Shaping an antibody against a YlzJ-like protein

A single tryptophan, the only one in the YlzJ-like protein from Bacillota, lies on a strand beside a helix bearing both greasy and positively charged side chains. Together with a nearby loop, these form the site approached by our binder, an antibody Fv. All complex structures here are predicted, and every effect on binding is judged by computation rather than measured.

The target sequence is MPEVQYYAITKYNTTRNNPFSVVRLKEGVFEEYENGAWVQTAQYDPILIGEFVDYESINQAEALEIIKKRKNRNVQ

The starting binder is VH: QVQLVQSGAEVKKPGASVKVSCKASGYTFDWPFIHWVRQAPGQGLEWMGETVLNVPYTTYNEKFKGKATMTRDTSTSTAYMELSSLRSEDTAVYYCTISLDDLGPLAYWGQGTLVTVSS VL: DIVMTQTPLSLSVTPGQPASISCRSSQSLLYTNGINLLEWYLQKPGQSPKLLIYKASNRFSGVPDRFSGSGSGTGFTLKISRVEAEDVGVYYCFQALQDPYTFGGGTKLEIK

Computed backbone of the complex, before any changes:
């Protein structure tokens, strides 16, 4: 298993390429990417026991691409 | 403390290539973004693109696609920018600079590398 | 591309007097969380650029408090409350919101 795992959260009718958020699992702790920082959260802990399934696994480069695209989409 | 040290000045003939290096140290960022910025003599600053030292991710300003190739060596914390098919208009100081995340800022700058292209 | 327009192109200031530099963007620099992705840099003669202000109004570590940034959306201002000789150089605004990231054309500050 990779030391750090990345997920695109697909709840609320969002998709892998335009997700609700991007999260990572690092050293047993979930963090959600918010405003340039990884913020610890327990919200996605249910992934570990199969109780939350609205996600897709992504690699680190894909996570960066999604984060950059979301930044560009949020421009008004 | 974060430091960026660039390779030395280069003098090249038209049609040649040059590869500028930028060694980063003293950072603890998850995603160290290295940006390249150009300054032609007597002119302003121009963003050329970015790479991340520990991730295979690179984005170019469209103006410099085909001219610049940005790479990195994670094991040495070094970013590289190669300029191909050099012309006199490519004479400039090239800076590397580092940001902590995708929102900026460009907090620490290298000393700059002068590339002179002359016949 | 977001065009960044600085005014004035140059200014000459008596030491101890205030200075004000304007930067206007062709599109809003407001990000979704209320942050404006606008930065100010100073390039002193013969030196690399140095960060002064980020996110429109935050002073970077070590920057004197006589420097302040303000503005939102498309209009931004850098103010120097009391200009000192060490403030000589070219000031650039920079947007970090949309690729390609772009600098303003620069404002040269001189001492009268």

Binder residues carry H: for the heavy chain or L: for the light chain, and target residues have no prefix. Numbering runs sequentially along each chain, following no antibody scheme. Each design is made from, and compared with, the best so far, called the parent sequence.

H:D101 in CDR-H3 rests on the loop residue G36, while L:S28 grazes Q76. Could H:D101E with L:S28A weaken the interaction? Unlikely; it should stay similar, so the parent sequence stands. The glutamate only brushes G36, and the alanine makes no lasting contact. Neighboring H:D102 gains salt bridges to K68 and K71, perhaps offset by packing lost at Y33 and N35.

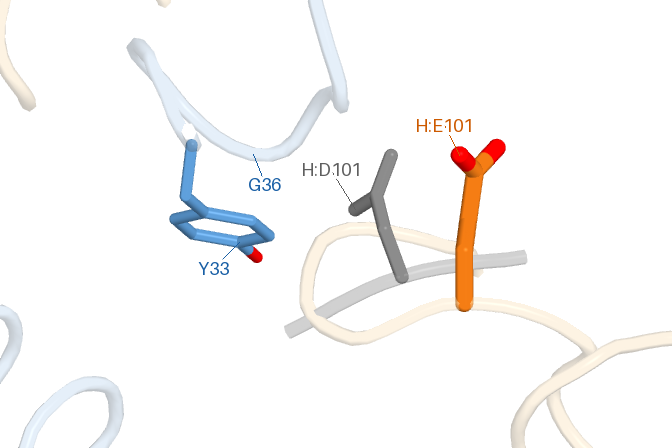
H:D101E near Y33 and G36, with the old side chain gray, the new one orange and target residues blue. In every panel, a dashed line is a polar contact in that particular model; the text goes by what most predictions agree on, which may be fewer bonds.

H:D102 hydrogen-bonds to Y33, lies against K68 and makes a backbone hydrogen bond with K71. H:L103 touches N35, G36 and K71, and L:N33 skims N35. Weaker or stronger: the binder with H:D102R, H:L103V and L:N33S? Far weaker, by prediction, with no reliable pose to inspect. An arginine beside two lysines plausibly brings repulsion, though the other mutations may contribute.

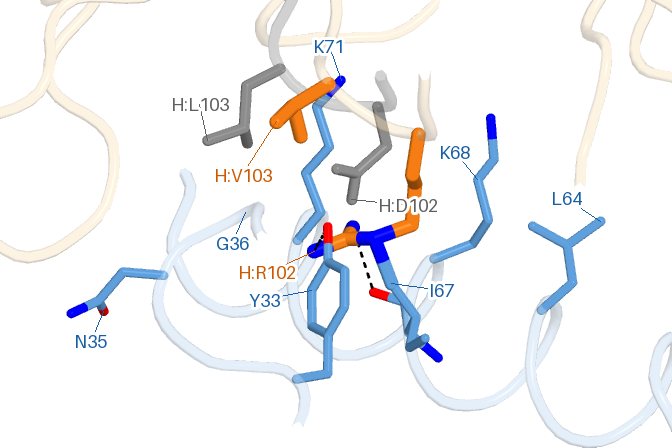
H:D102R and H:L103V among Y33, N35, G36, I67, K68 and K71.

Another design combines H:D102E and L:N33E at two of those positions with H:Y57I, where the CDR-H2 tyrosine covers L64, E65 and K68. Suppose we claim this impairs recognition. True? Not true; predicted recognition improves, and all three mutations enter the parent sequence. The isoleucine keeps the tyrosine's partners. H:E102 retains both hydrogen bonds and now packs against Y33 and I67, while L:E33 has no stable contact. H:T59 also gains a hydrogen bond to K68. Glutamate's extra reach may suit this spot, but no mutation is tested alone.

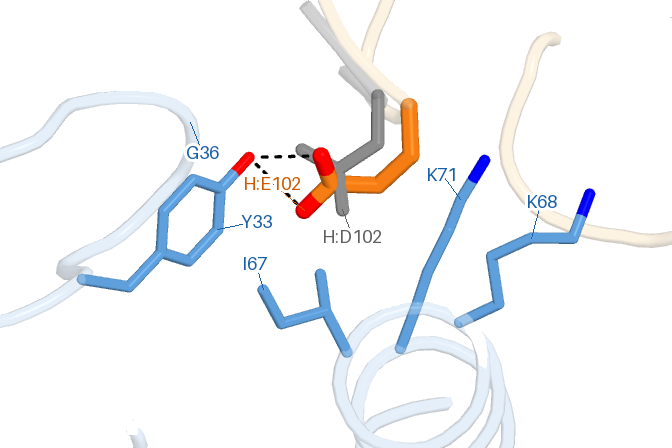
H:D102E beside Y33, G36, I67, K68 and K71.

L:S28 lightly touches Q76, and L:A96 in CDR-L3 forms a backbone hydrogen bond with K71. Is binding worse or better with L:S28H and L:A96S? Neither; it is predicted to be about the same, and the mutations are left behind. The histidine finds no regular partner. The serine preserves the bond to K71, as we might expect of a contact made through backbone.

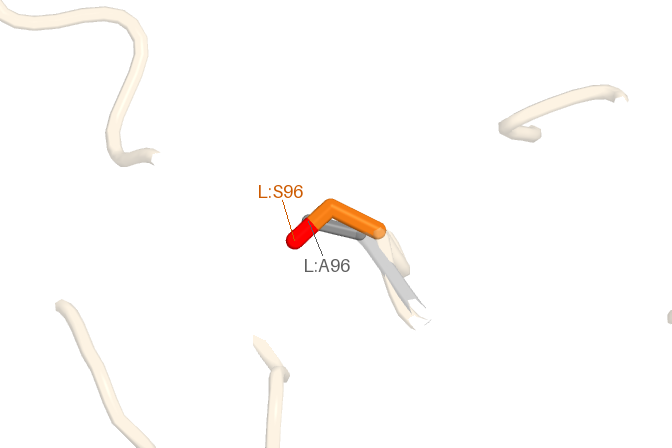
L:A96S, with no target residue close enough to draw.

H:P56 just reaches A61, and H:L103 now sits against N35 and K71. Could H:P56L with H:L103I weaken the interaction? Yes, it likely does. H:L56 has no dependable contact, H:I103 trades N35 for G36, and H:W31 slips off Y33. Losing a rigid proline or moving the side-chain branch could each disturb a loop's fit.

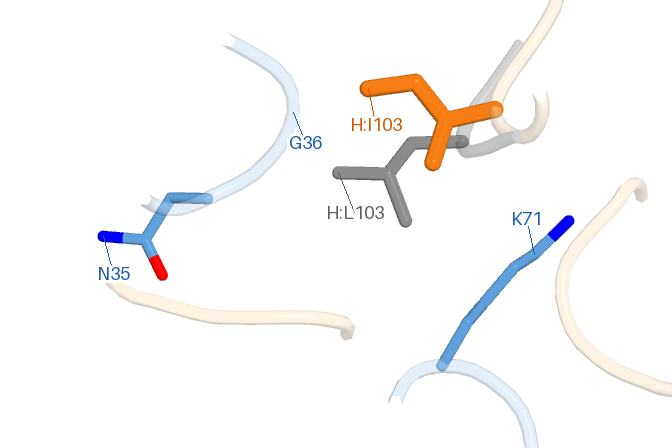
H:L103I with N35, G36 and K71.

In CDR-H1, H:D30 forms a salt bridge with R24, and H:F33 leans on L64. H:P56 grazes A61, and L:L97 meets V75. Weaker or stronger: the binder with H:D30F, H:F33Y, H:P56I and L:L97V? Much weaker, the model suggests, and it finds no convincing placement. Phenylalanine cannot replace the charge pair with R24, but that is only one possible cause among four mutations.

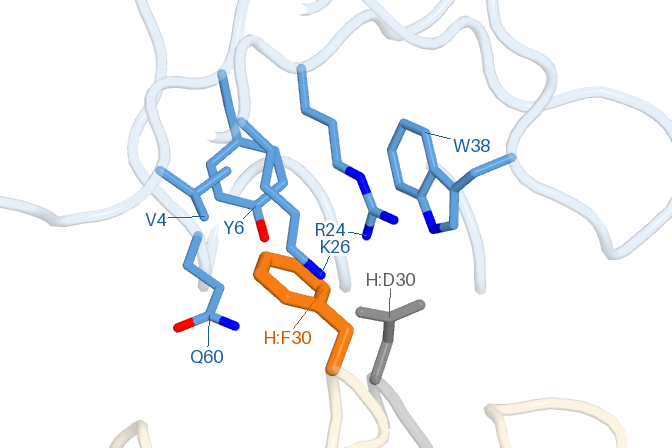
H:D30F near Y6, R24, K26, W38 and Q60.

Consider H:F33W, which enlarges the ring on L64, together with L:Y31N, which removes a CDR-L1 ring lying against K71 and N74. Is it true that the pair would impair recognition? True; predicted recognition suffers greatly. The tryptophan reaches both L64 and K68, but the asparagine only skims K71, R73 and V75, and H:W31 loses Y33. A broad ring may support the lysine's long side chain better than a small amide, and the tryptophan may also crowd the helix.

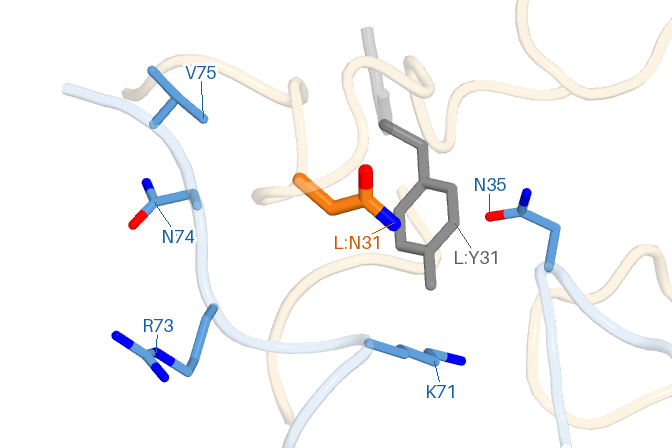
L:Y31N beside N35, K71, R73, N74 and V75.

H:W31 nestles among Y33, W38, Q60, L64 and I67, whereas L:T32 merely brushes N35 and Q76. Is binding worse or better with H:W31F and L:T32G, plus H:I57Y and H:E102D, which restore the starting residues facing the helix? Worse, in the prediction. The phenylalanine keeps only Q60 and L64, so a single ring seems too small to span strands and helix. The glycine makes only glancing contacts, and H:T59 loses its bond to K68. The two reversals may share the blame.

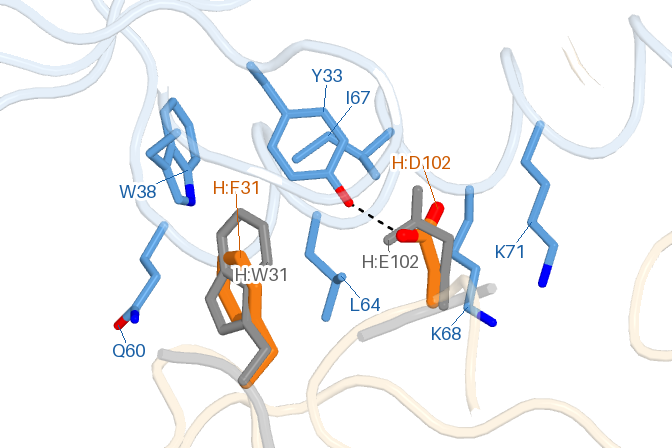
H:W31F and H:E102D among Y33, W38, Q60, L64, I67, K68 and K71.

Could H:F33V and L:L97I, at the residues touching L64 and V75 respectively, weaken the interaction? Yes, probably by a wide margin, and no trustworthy pose emerges. Both replacements remain hydrophobic, so greasiness alone appears insufficient. Position H:33 may need phenylalanine's particular shape, though the isoleucine's effect cannot be separated out.

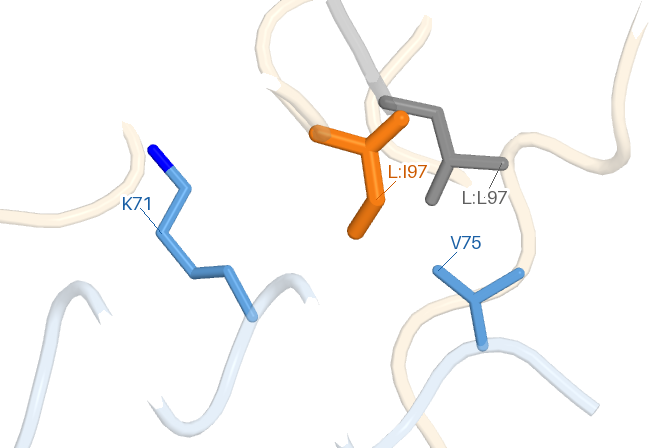
L:L97I next to K71 and V75.

Now take H:D30 (paired with R24), H:F33 (on L64), H:E102 (bonded to Y33 and K71) and L:Y31 (against K71 and N74). Weaker or stronger: the binder with H:D30H, H:F33Y, H:E102F and L:Y31H? The computed answer is far weaker, with the binder's position uncertain. Removing two acids from a positively charged site is a plausible cause, although two aromatic contacts change as well.

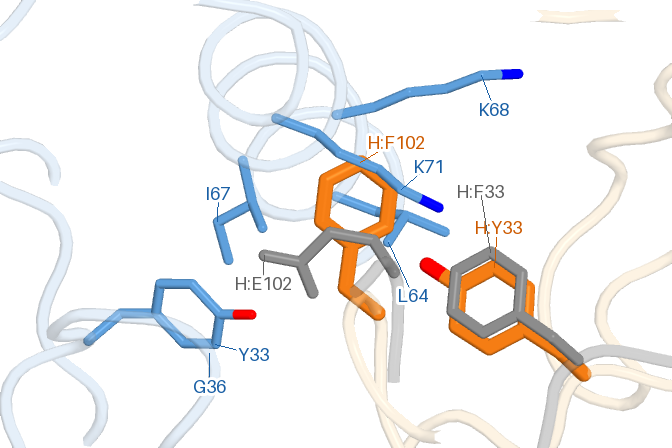
H:E102F and H:F33Y with Y33, L64, I67, K68 and K71.

L:T32 has only a light touch on N35 and Q76, and L:L97 packs against V75. Say that L:T32N with L:L97N would impair recognition. True? Not true; modelled recognition holds steady, and the parent sequence is unchanged. L:N32 hydrogen-bonds to N35, while L:N97 only grazes K71, N72 and V75. Either the gain balances the loss, or neither contact matters much.

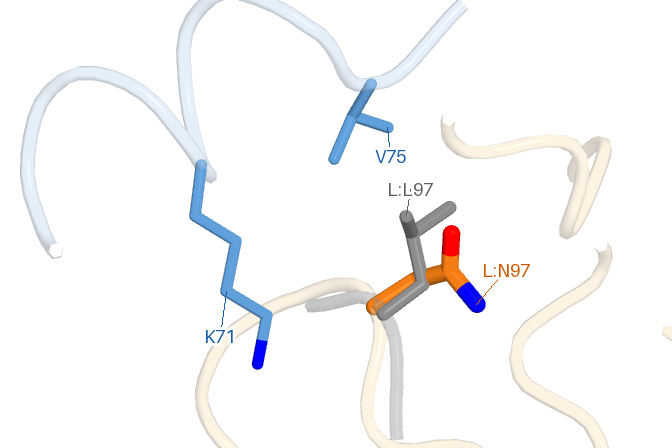
L:L97N near K71 and V75.

H:T59 hydrogen-bonds to K68 and H:D101 rests on G36, while H:P105 and L:F60 have no consistent target contact. Is binding worse or better with H:T59E, H:D101T, H:P105F and L:F60A? Better, by prediction, and all four are carried forward. H:E59 lies against K68 and forms a salt bridge with it, H:T101 stays on G36, and the other two still lack partners. H:W31 adds A63, and H:D30 gains a backbone hydrogen bond with Q60. The new charge pair is a tempting explanation, but nothing isolates it.

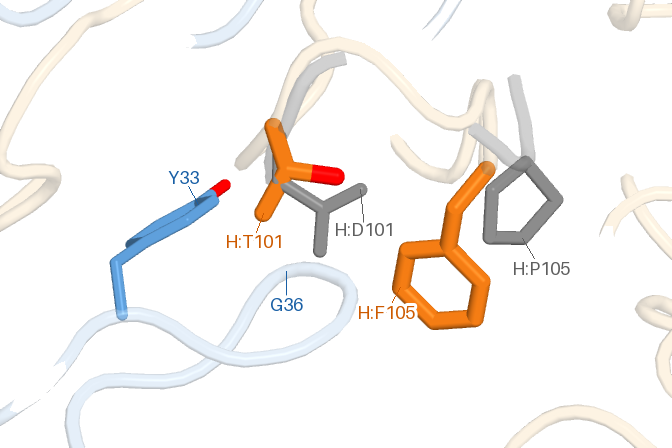
H:D101T and H:P105F, shown with Y33 and G36.

Neither H:Y27 in CDR-H1 nor H:L100 in CDR-H3 touches the target steadily. Could H:Y27E with H:L100R weaken the interaction? Unlikely; it should strengthen it, and both join the parent sequence. The contacts do not explain why: neither new residue engages the target, and H:E59 even loses its salt bridge to K68.

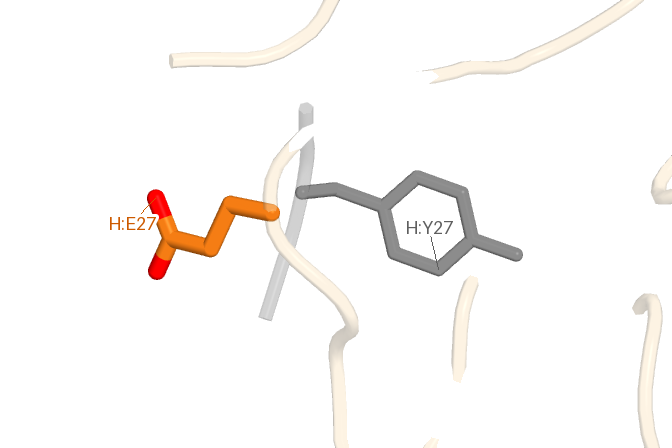
H:Y27E, with no target residue near enough to show.

By now H:W31 touches Y6, Y33, W38, Q60, A63, L64 and I67, and hydrogen-bonds to the backbone of Q60. H:E50 forms a salt bridge with K68, and L:Y31 still lies on K71 and N74. Weaker or stronger: the binder with H:W31Q, H:E50Y and L:Y31T? It is expected to be far weaker, and cannot be placed with confidence. Two rings and a charge pair disappear together, so any of these losses could be responsible.

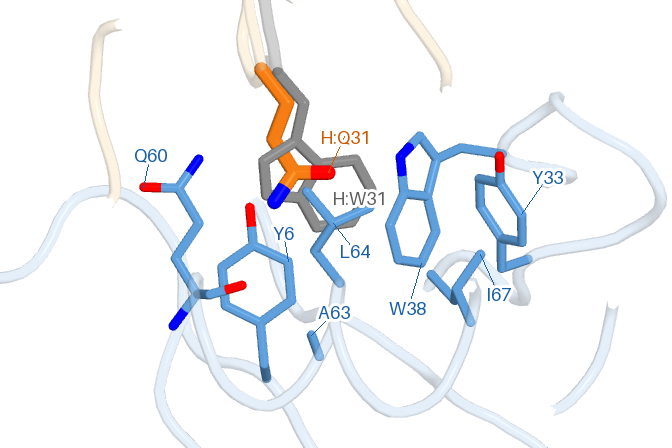
H:W31Q, overlaid on the parent's pose, among Y6, Y33, W38, Q60, A63, L64 and I67.

H:W31K and L:Y31L replace those same two rings, and L:L97R alters a residue that now only brushes K71 and V75. Would it be true to say they impair recognition? True, and severely so in the model. The lysine hydrogen-bonds to Y33 but packs only against L64, and the leucine hardly reaches N35, K71 and N74. The arginine bonds to the backbone of K71, yet H:F33 and H:V52 both leave L64. New polar contacts apparently cannot repay so much lost packing.

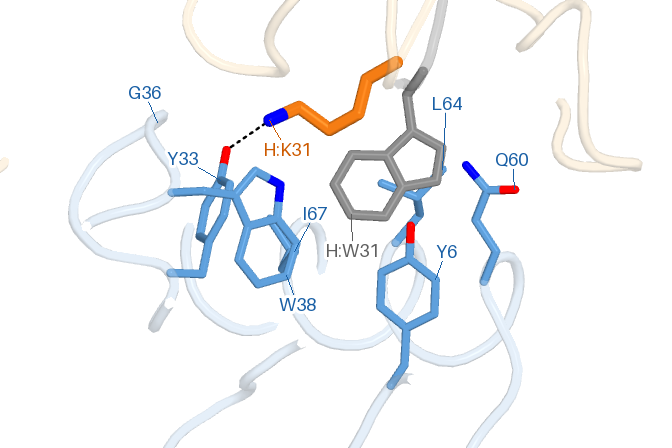
H:W31K with Y6, Y33, W38, Q60, L64 and I67.

The best design overall carries H:Y27E, H:Y57I, H:T59E, H:L100R, H:D101T, H:D102E, H:P105F, L:N33E and L:F60A. It is predicted to bind far better than the starting antibody, with a confidently modelled interface.

Its sequence is VH: QVQLVQSGAEVKKPGASVKVSCKASGETFDWPFIHWVRQAPGQGLEWMGETVLNVPITEYNEKFKGKATMTRDTSTSTAYMELSSLRSEDTAVYYCTISRTELGFLAYWGQGTLVTVSS VL: DIVMTQTPLSLSVTPGQPASISCRSSQSLLYTEGINLLEWYLQKPGQSPKLLIYKASNRASGVPDRFSGSGSGTGFTLKISRVEAEDVGVYYCFQALQDPYTFGGGTKLEIK

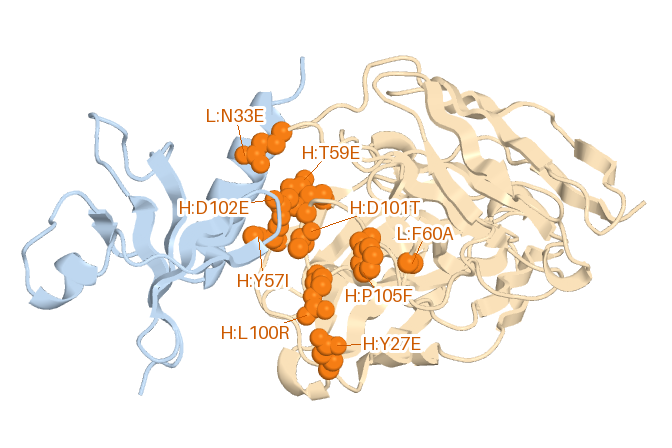
The final complex, with the target pale blue, the binder pale orange and side chains that differ from the start as orange spheres.

What does this target want from a binder? The predictions favor tryptophan at H:31 to fill the patch between W38, Y33 and the helix, phenylalanine at H:33 against L64, and tyrosine at L:31 along K71 and N74. Every design replacing one of these fares worse, though always alongside other mutations. Valines at H:52 and H:55 and isoleucine at H:57 complete the hydrophobic cover on the helix.

Around that core, the predictions favor acids: H:D30 facing R24, H:E50 and H:E59 near K68, and H:E102 reaching Y33 and K71. Leucine at H:103 suits N35 and K71, while L:28, L:32, L:96 and H:101 appear more tolerant. The modelled results argue against shrinking the central rings, adding bulk at H:33, or replacing the acids at H:30, H:50 and H:102 with aromatic or positive side chains.